The target is a putative lumazine-binding protein from Micromonosporaceae: MDDRSAILATVRDYWDGWFAGDAERMTGALHPDLVKRGAAIDGTLGKLTGVMTADDMTRWTREGEGIATRPVDTTYEVTVDDVYDQIATVTVRSAIYREYLHLVKTQDGWRILNALYTNVS

The starting binder is a nanobody, numbered sequentially rather than by an antibody scheme: QVQLVETGGGLVQPGGSLRLSCTASGFRFSRSPMNWVRQAPGKGLEWLSGIDVDPGETYYVDSVKGRFTISRDNAKNTLYLQMNSLQPDDTAVYFCARGLGNLIGNIDFMMYWGQGTQVTVSS

Modelled complex:
Amino acid sequence: MDDRSAILATVRDYWDGWFAGDAERMTGALHPDLVKRGAAIDGTLGKLTGVMTADDMTRWTREGEGIATRPVDTTYEVTVDDVYDQIATVTVRSAIYREYLHLVKTQDGWRILNALYTNVS
Amino acid sequence: QVQLVETGGGLVQPGGSLRLSCTASGFRFSRSPMNWVRQAPGKGLEWLSGIDVDPGETYYVDSVKGRFTISRDNAKNTLYLQMNSLQPDDTAVYFCARGLGNLIGNIDFMMYWGQGTQVTVSS
């Protein structure tokens, strides 16, 4: 599997895992040192959410947070913006979120290391 | 998609009462802890109250305890805040909010917000 296909598979595990409540897919998609933040989630320019860790995302996935808040339209588009050796950038677009991801290649495969998202109005 | 809509704000005299409502859709309301938050003019967000799902335990910041009562009607997907003994410093925009997981009280992880309803307490 080439790097672009592996990156896409990781991002699909992250998004699909969330909305399915699949904690194993979520864990497999995330680097243990994940830092995720939302920006302007309440509409306030410059405000950030608290830091969401890999453990947080896995726990919330297992608890069904993605299921409980799943939109009617769960379609999304993934663009692998750049791949350079062991790092990559990805954009995910859906009806309700815009998310920018940094991925890193590890001995266990590609993992999401940073995530920044906001709501699409 | 998650939507929260607050209603029931308005102008009230000091000592008066208002009941705020928040109609929710796009998520399993009966399985979600819910929160009320306010923002006074020129101030930051202040968490006021939260209500759990089972057994429906309620929580309040000290400044509103005894004056405000949070409640929910799961059949109507509606959260309420009964506000009594209102004072001018209760003037604010009032929001209902849903946090991630079972979160009550931590504003940094309130990810779903209504548009807010204005409450003005003035003579």

The site spans target helix residues Trp60, Glu65 and Thr69 and loop residues including Ile41 and Thr49 to Met52. The binder meets it mainly through CDR3, where Leu100, Phe109 and Met111 provide nonpolar packing and Arg98 and Gly101 make polar contacts. None of these binders has been made or assayed; structures and outcomes alike are computed.

How would you describe the impact of R98K+G101Y on binding?

Prediction: Negative, most likely. Binder Arg98 originally forms a salt bridge with target Glu65, which also hydrogen-bonds to the binder's Gly101 backbone. The mutant cannot be placed reliably, and either change could be responsible. The starting design remains the incumbent, the best so far, on which each mutant is built.

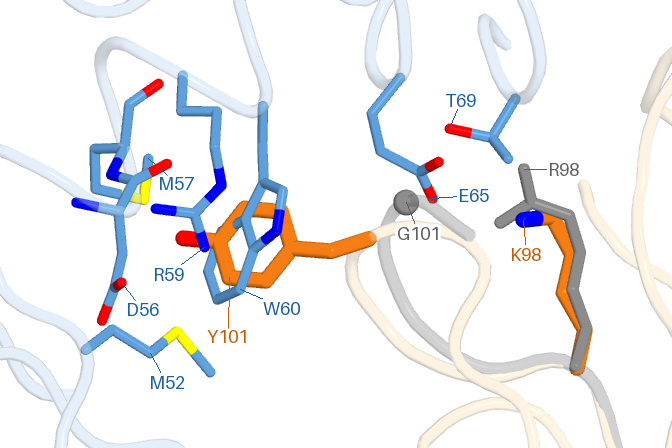
R98K+G101Y is overlaid on the earlier pose near target Trp60 and Glu65, with old side chains gray, new ones orange and target residues blue. Throughout, dashed lines are the polar contacts of just the one model drawn; the description keeps to bonds found in a majority of the models.

Is the F27P+R98L+G101N mutant expected to keep, gain or lose binding?

Prediction: Likely to lose binding. Binder Phe27 only grazes target Ala68 and Thr69, whereas the other two positions engage target Glu65. No dependable pose emerges. Leucine cannot form the salt bridge, a plausible cost, though not one isolated here.

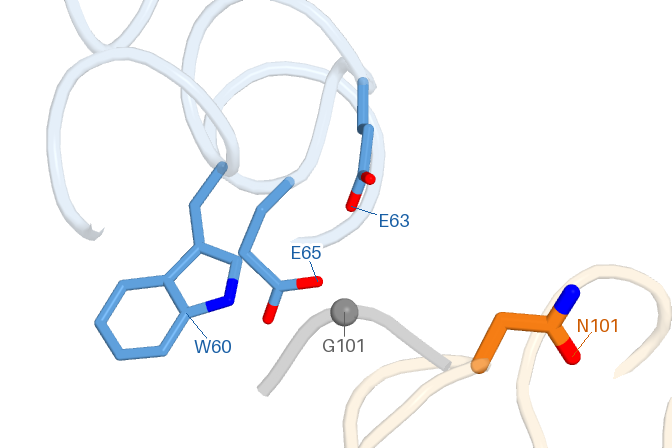
G101N is overlaid on the earlier pose near target Trp60, Glu63 and Glu65.

Is modelled binding worse or better with G99A+D108E+M111V?

Prediction: Better. Binder Ala99 gives up a faint contact with target Glu65, while Glu108 keeps the backbone hydrogen bond to target Gly50 and adds packing there. Binder Val111 only brushes target Ile41, Thr49 and Met52, where methionine packs, and framework Leu45 now meets target Lys47. No single change can take the credit, and all three enter the incumbent.

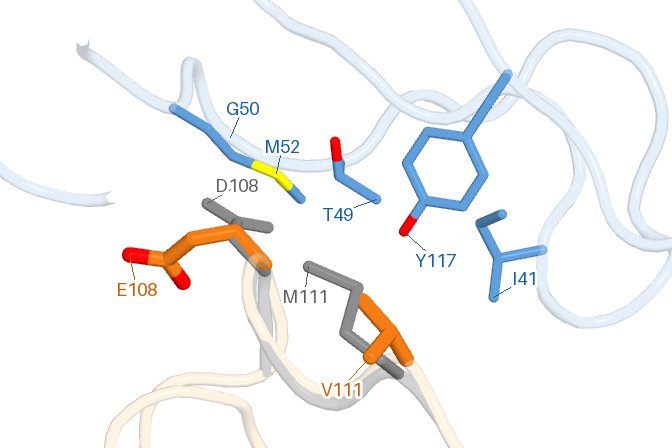
D108E+M111V is shown with target Ile41, Thr49, Gly50 and Met52.

True or false: compared with the incumbent, L100V+I107E changes predicted binding very little.

Prediction: False; binding deteriorates. Binder Val100 retains leucine's contacts with target Trp60 and Glu65 but loses Met52, perhaps because it is shorter. Binder Glu107 loses isoleucine's light touch on target Lys47. Either loss could matter.

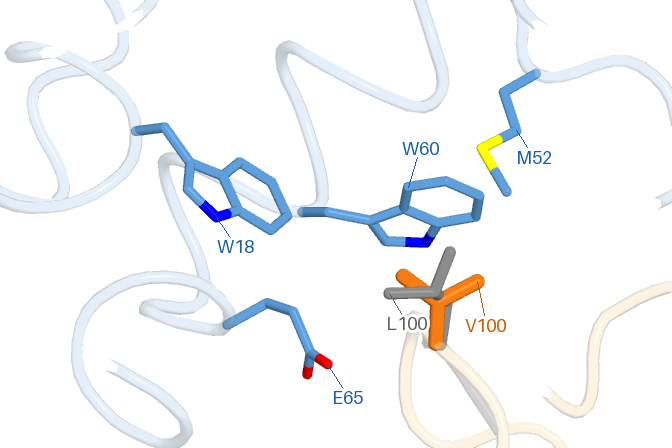
L100V is shown with target Trp18, Met52, Trp60 and Glu65.

Is the nanobody expected to bind better with V111I?

Prediction: No, worse. Binder Ile111 rests against target Ile41, whereas valine skims Ile41, Thr49, Met52, Tyr117 and Asn119. The contacts do not explain the decline, though the extra carbon may be awkward to accommodate.

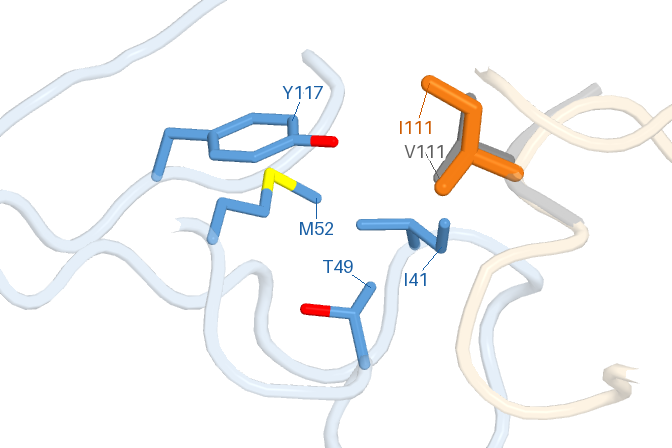
V111I is shown with target Ile41, Thr49, Met52 and Tyr117.

What effect would you expect R28G+R98L to have on binding?

Prediction: Strongly negative, most likely. The changes remove binder Arg28, which grazes target Ala68, and Arg98, the charged partner of target Glu65. The mutant's placement is uncertain. Every mutant replacing Arg98 fares poorly, which implicates the salt bridge, although each carries other changes.

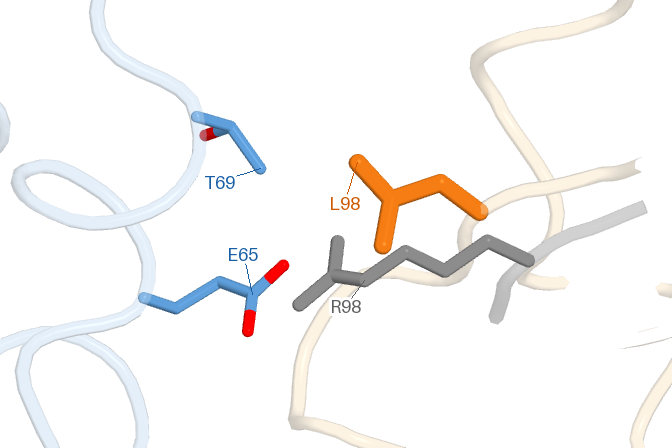
R98L is shown with target Glu65 and Thr69.

Should the R28L mutant keep, gain or lose binding?

Prediction: Likely to keep it. Binder Leu28 turns a glancing contact with target Ala68 into packing and a backbone hydrogen bond, while binder Leu45 leaves target Lys47. A positive charge at position 28 appears dispensable, but without a gain the incumbent retains arginine.

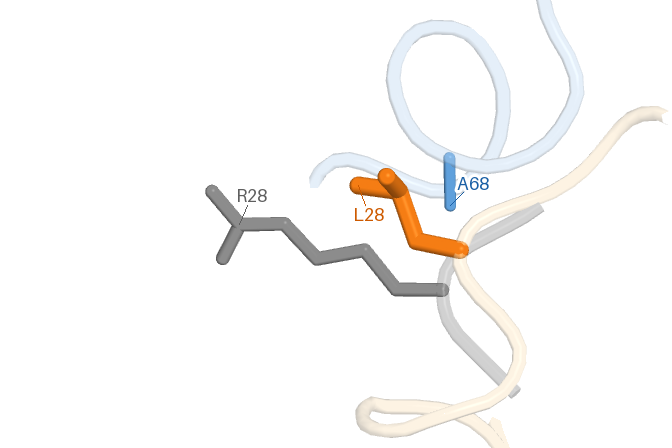
R28L is shown with target Ala68.

Does V111N make computed binding worse or better?

Prediction: Much worse. Valine's light contacts give way to a complex with no trustworthy pose. Asparagine is similar in size but polar, and its amide probably suits the greasy side chains of target Ile41 and Met52 poorly.

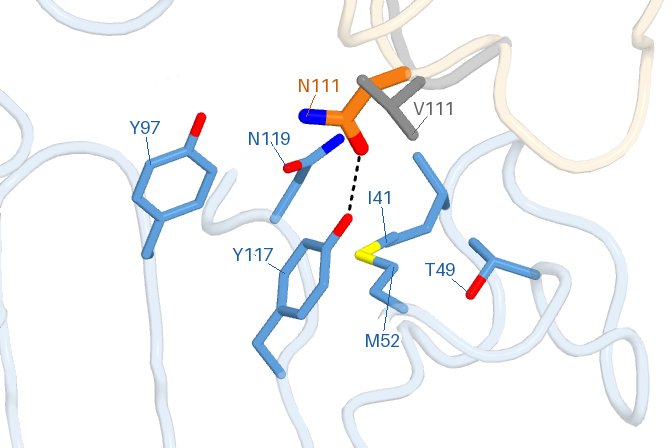
V111N is shown with target Ile41, Met52, Tyr97 and Tyr117.

True or false: G101M+V111N leaves predicted binding close to the incumbent's.

Prediction: False; binding deteriorates sharply. In the incumbent, binder Gly101 lightly touches target Trp60 and Glu65, and Val111 skims the patch around target Ile41. The mutant has no reliable placement. Since V111N alone is very damaging, methionine's share is unknown.

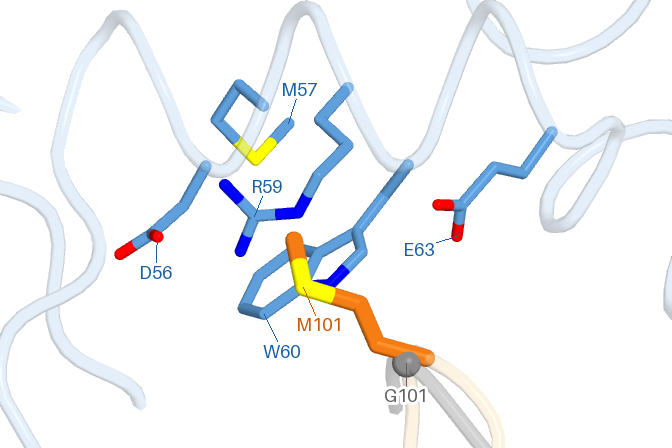
G101M is overlaid on the earlier pose near target Asp56, Arg59 and Trp60.

Would you expect tighter binding with F109I+V111I?

Prediction: No, far weaker. Binder Phe109 lies against target Gly50, Val51 and Trp60, and the mutant's contacts cannot be assigned with confidence. V111I alone costs less, suggesting that isoleucine is a poor substitute for the broad aromatic ring at position 109.

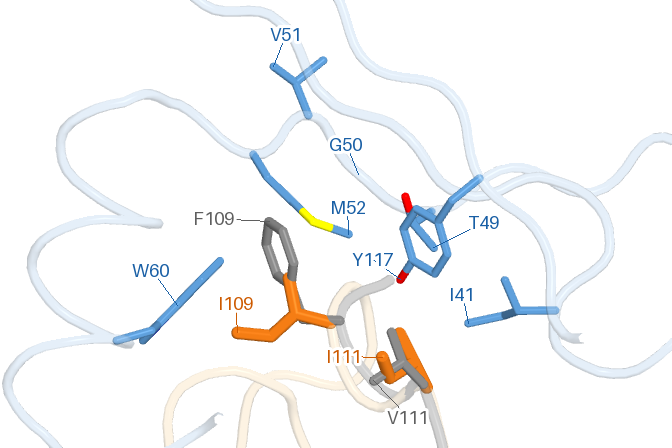
F109I+V111I is shown with target Ile41, Gly50, Val51, Met52 and Trp60.

How is L100I+L103Y likely to affect binding?

Prediction: Positively. Binder Ile100 keeps contact with target Trp60 and Glu65 and trades Met52 for Trp18. Binder Leu103 has no lasting contact, but tyrosine hydrogen-bonds to target Arg59 and leans on Trp60. A ring bearing a hydroxyl seems suited to this mixed surface, although neither change is tried alone. Both join the incumbent.

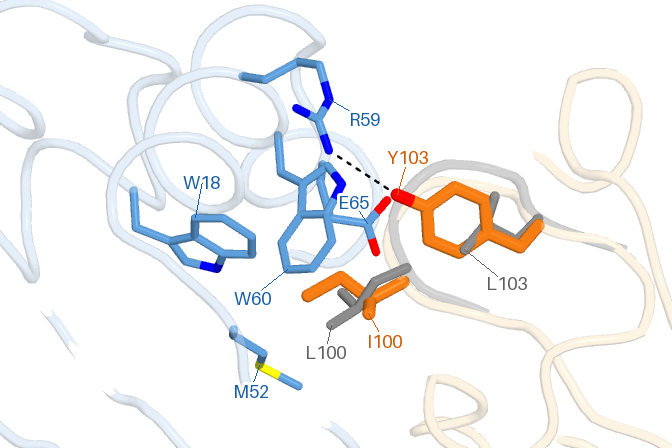
L100I+L103Y is shown with target Trp18, Met52, Arg59, Trp60 and Glu65.

Is the P33A mutant expected to keep, gain or lose binding?

Prediction: Likely to gain binding. Neither residue at this CDR1 position steadily touches the target. Elsewhere, binder Phe27 settles against target Thr69, and binder Arg28 gains packing and a backbone hydrogen bond with target Ala68. Binder Leu45 and Tyr112 lose contacts with target Lys47 and Glu65, respectively. Removing proline's constraint may let CDR1 sit closer. The change is carried forward.

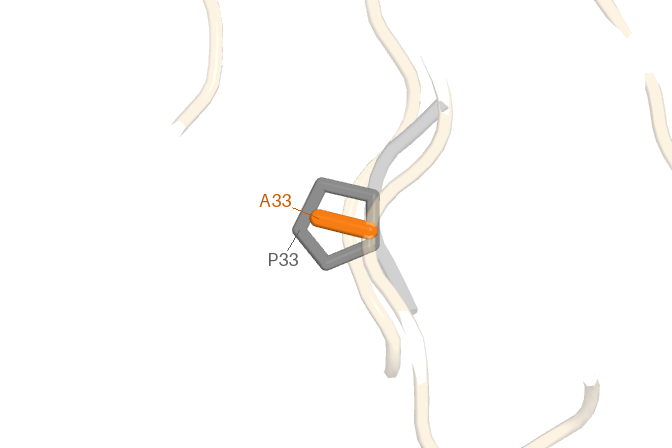
P33A is shown with no target residue near enough to draw.

Is modelled binding worse or better with R28D?

Prediction: Far worse. Binder Arg28 packs against target Ala68 and shares a backbone hydrogen bond with it, whereas aspartate yields no convincing pose. Leucine's tolerance in an earlier incumbent suggests that the trouble is the short, negative side chain rather than the missing positive charge.

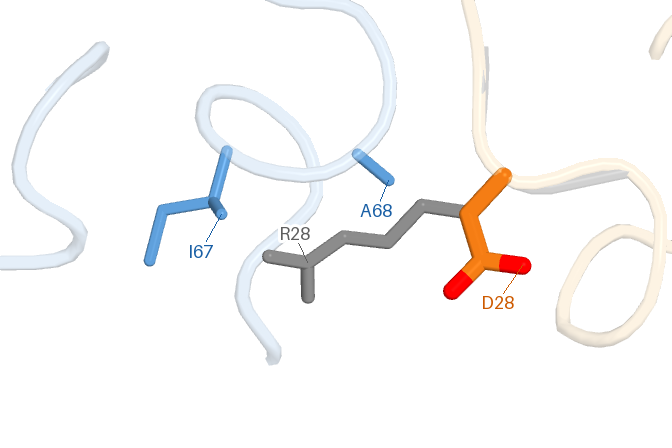
R28D is overlaid on the earlier pose near target Ile67 and Ala68.

True or false: compared with the incumbent, E57N changes predicted binding very little.

Prediction: True. Neither glutamate nor asparagine at this CDR2 position makes a persistent target contact, which probably explains the indifference. The incumbent keeps Glu57.

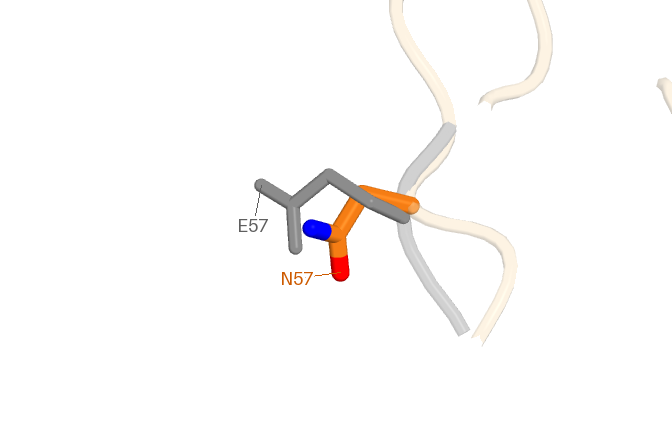
E57N is shown with no target residue near enough to draw.

Is the nanobody expected to bind better with G101N+V111W?

Prediction: No, much worse. In this incumbent, the binder's Gly101 backbone hydrogen-bonds to target Glu65, and Val111 sits against target Ile41. The mutant cannot be positioned with confidence. Both changes add bulk, so crowding at either position is plausible.

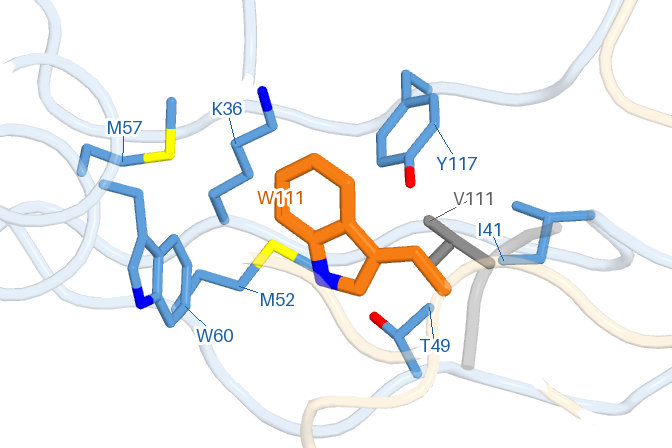
V111W is shown with target Ile41, Met52, Trp60 and Tyr117.

The best design overall carries P33A+G99A+L100I+L103Y+D108E+M111V and is predicted to bind far better than the start, with moderate confidence in its interface: QVQLVETGGGLVQPGGSLRLSCTASGFRFSRSAMNWVRQAPGKGLEWLSGIDVDPGETYYVDSVKGRFTISRDNAKNTLYLQMNSLQPDDTAVYFCARAIGNYIGNIEFMVYWGQGTQVTVSS

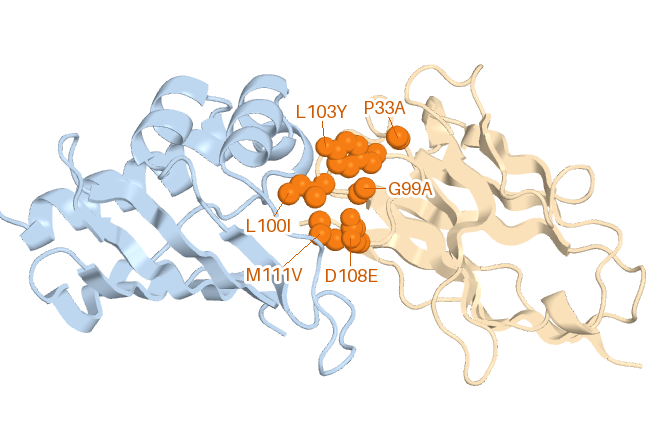
The final complex is shown with the target pale blue, the binder pale orange and the changed side chains as orange spheres.

The predictions favor a binder whose CDR3 covers target Met52 and Trp60 with nonpolar side chains, here Ile100 and aromatic Phe109, while Tyr103 adds a ring and hydrogen bonds at target Arg59 and Trp60. They favor positive Arg98 and small Gly101 facing target Glu65, although neither is changed alone. Beside target Ile41, binder position 111 does best with compact, nonpolar valine.

Around this core, binder Glu108 and Arg28 pair backbones with target Gly50 and Ala68, binder Phe27 and Tyr112 meet target Thr69, and binder Ala33 seems to help indirectly. The clearest things to avoid are asparagine or even slightly larger isoleucine at 111, aspartate at 28, and loss of the ring at 109. Combined changes also argue against replacing Arg98 or enlarging Gly101.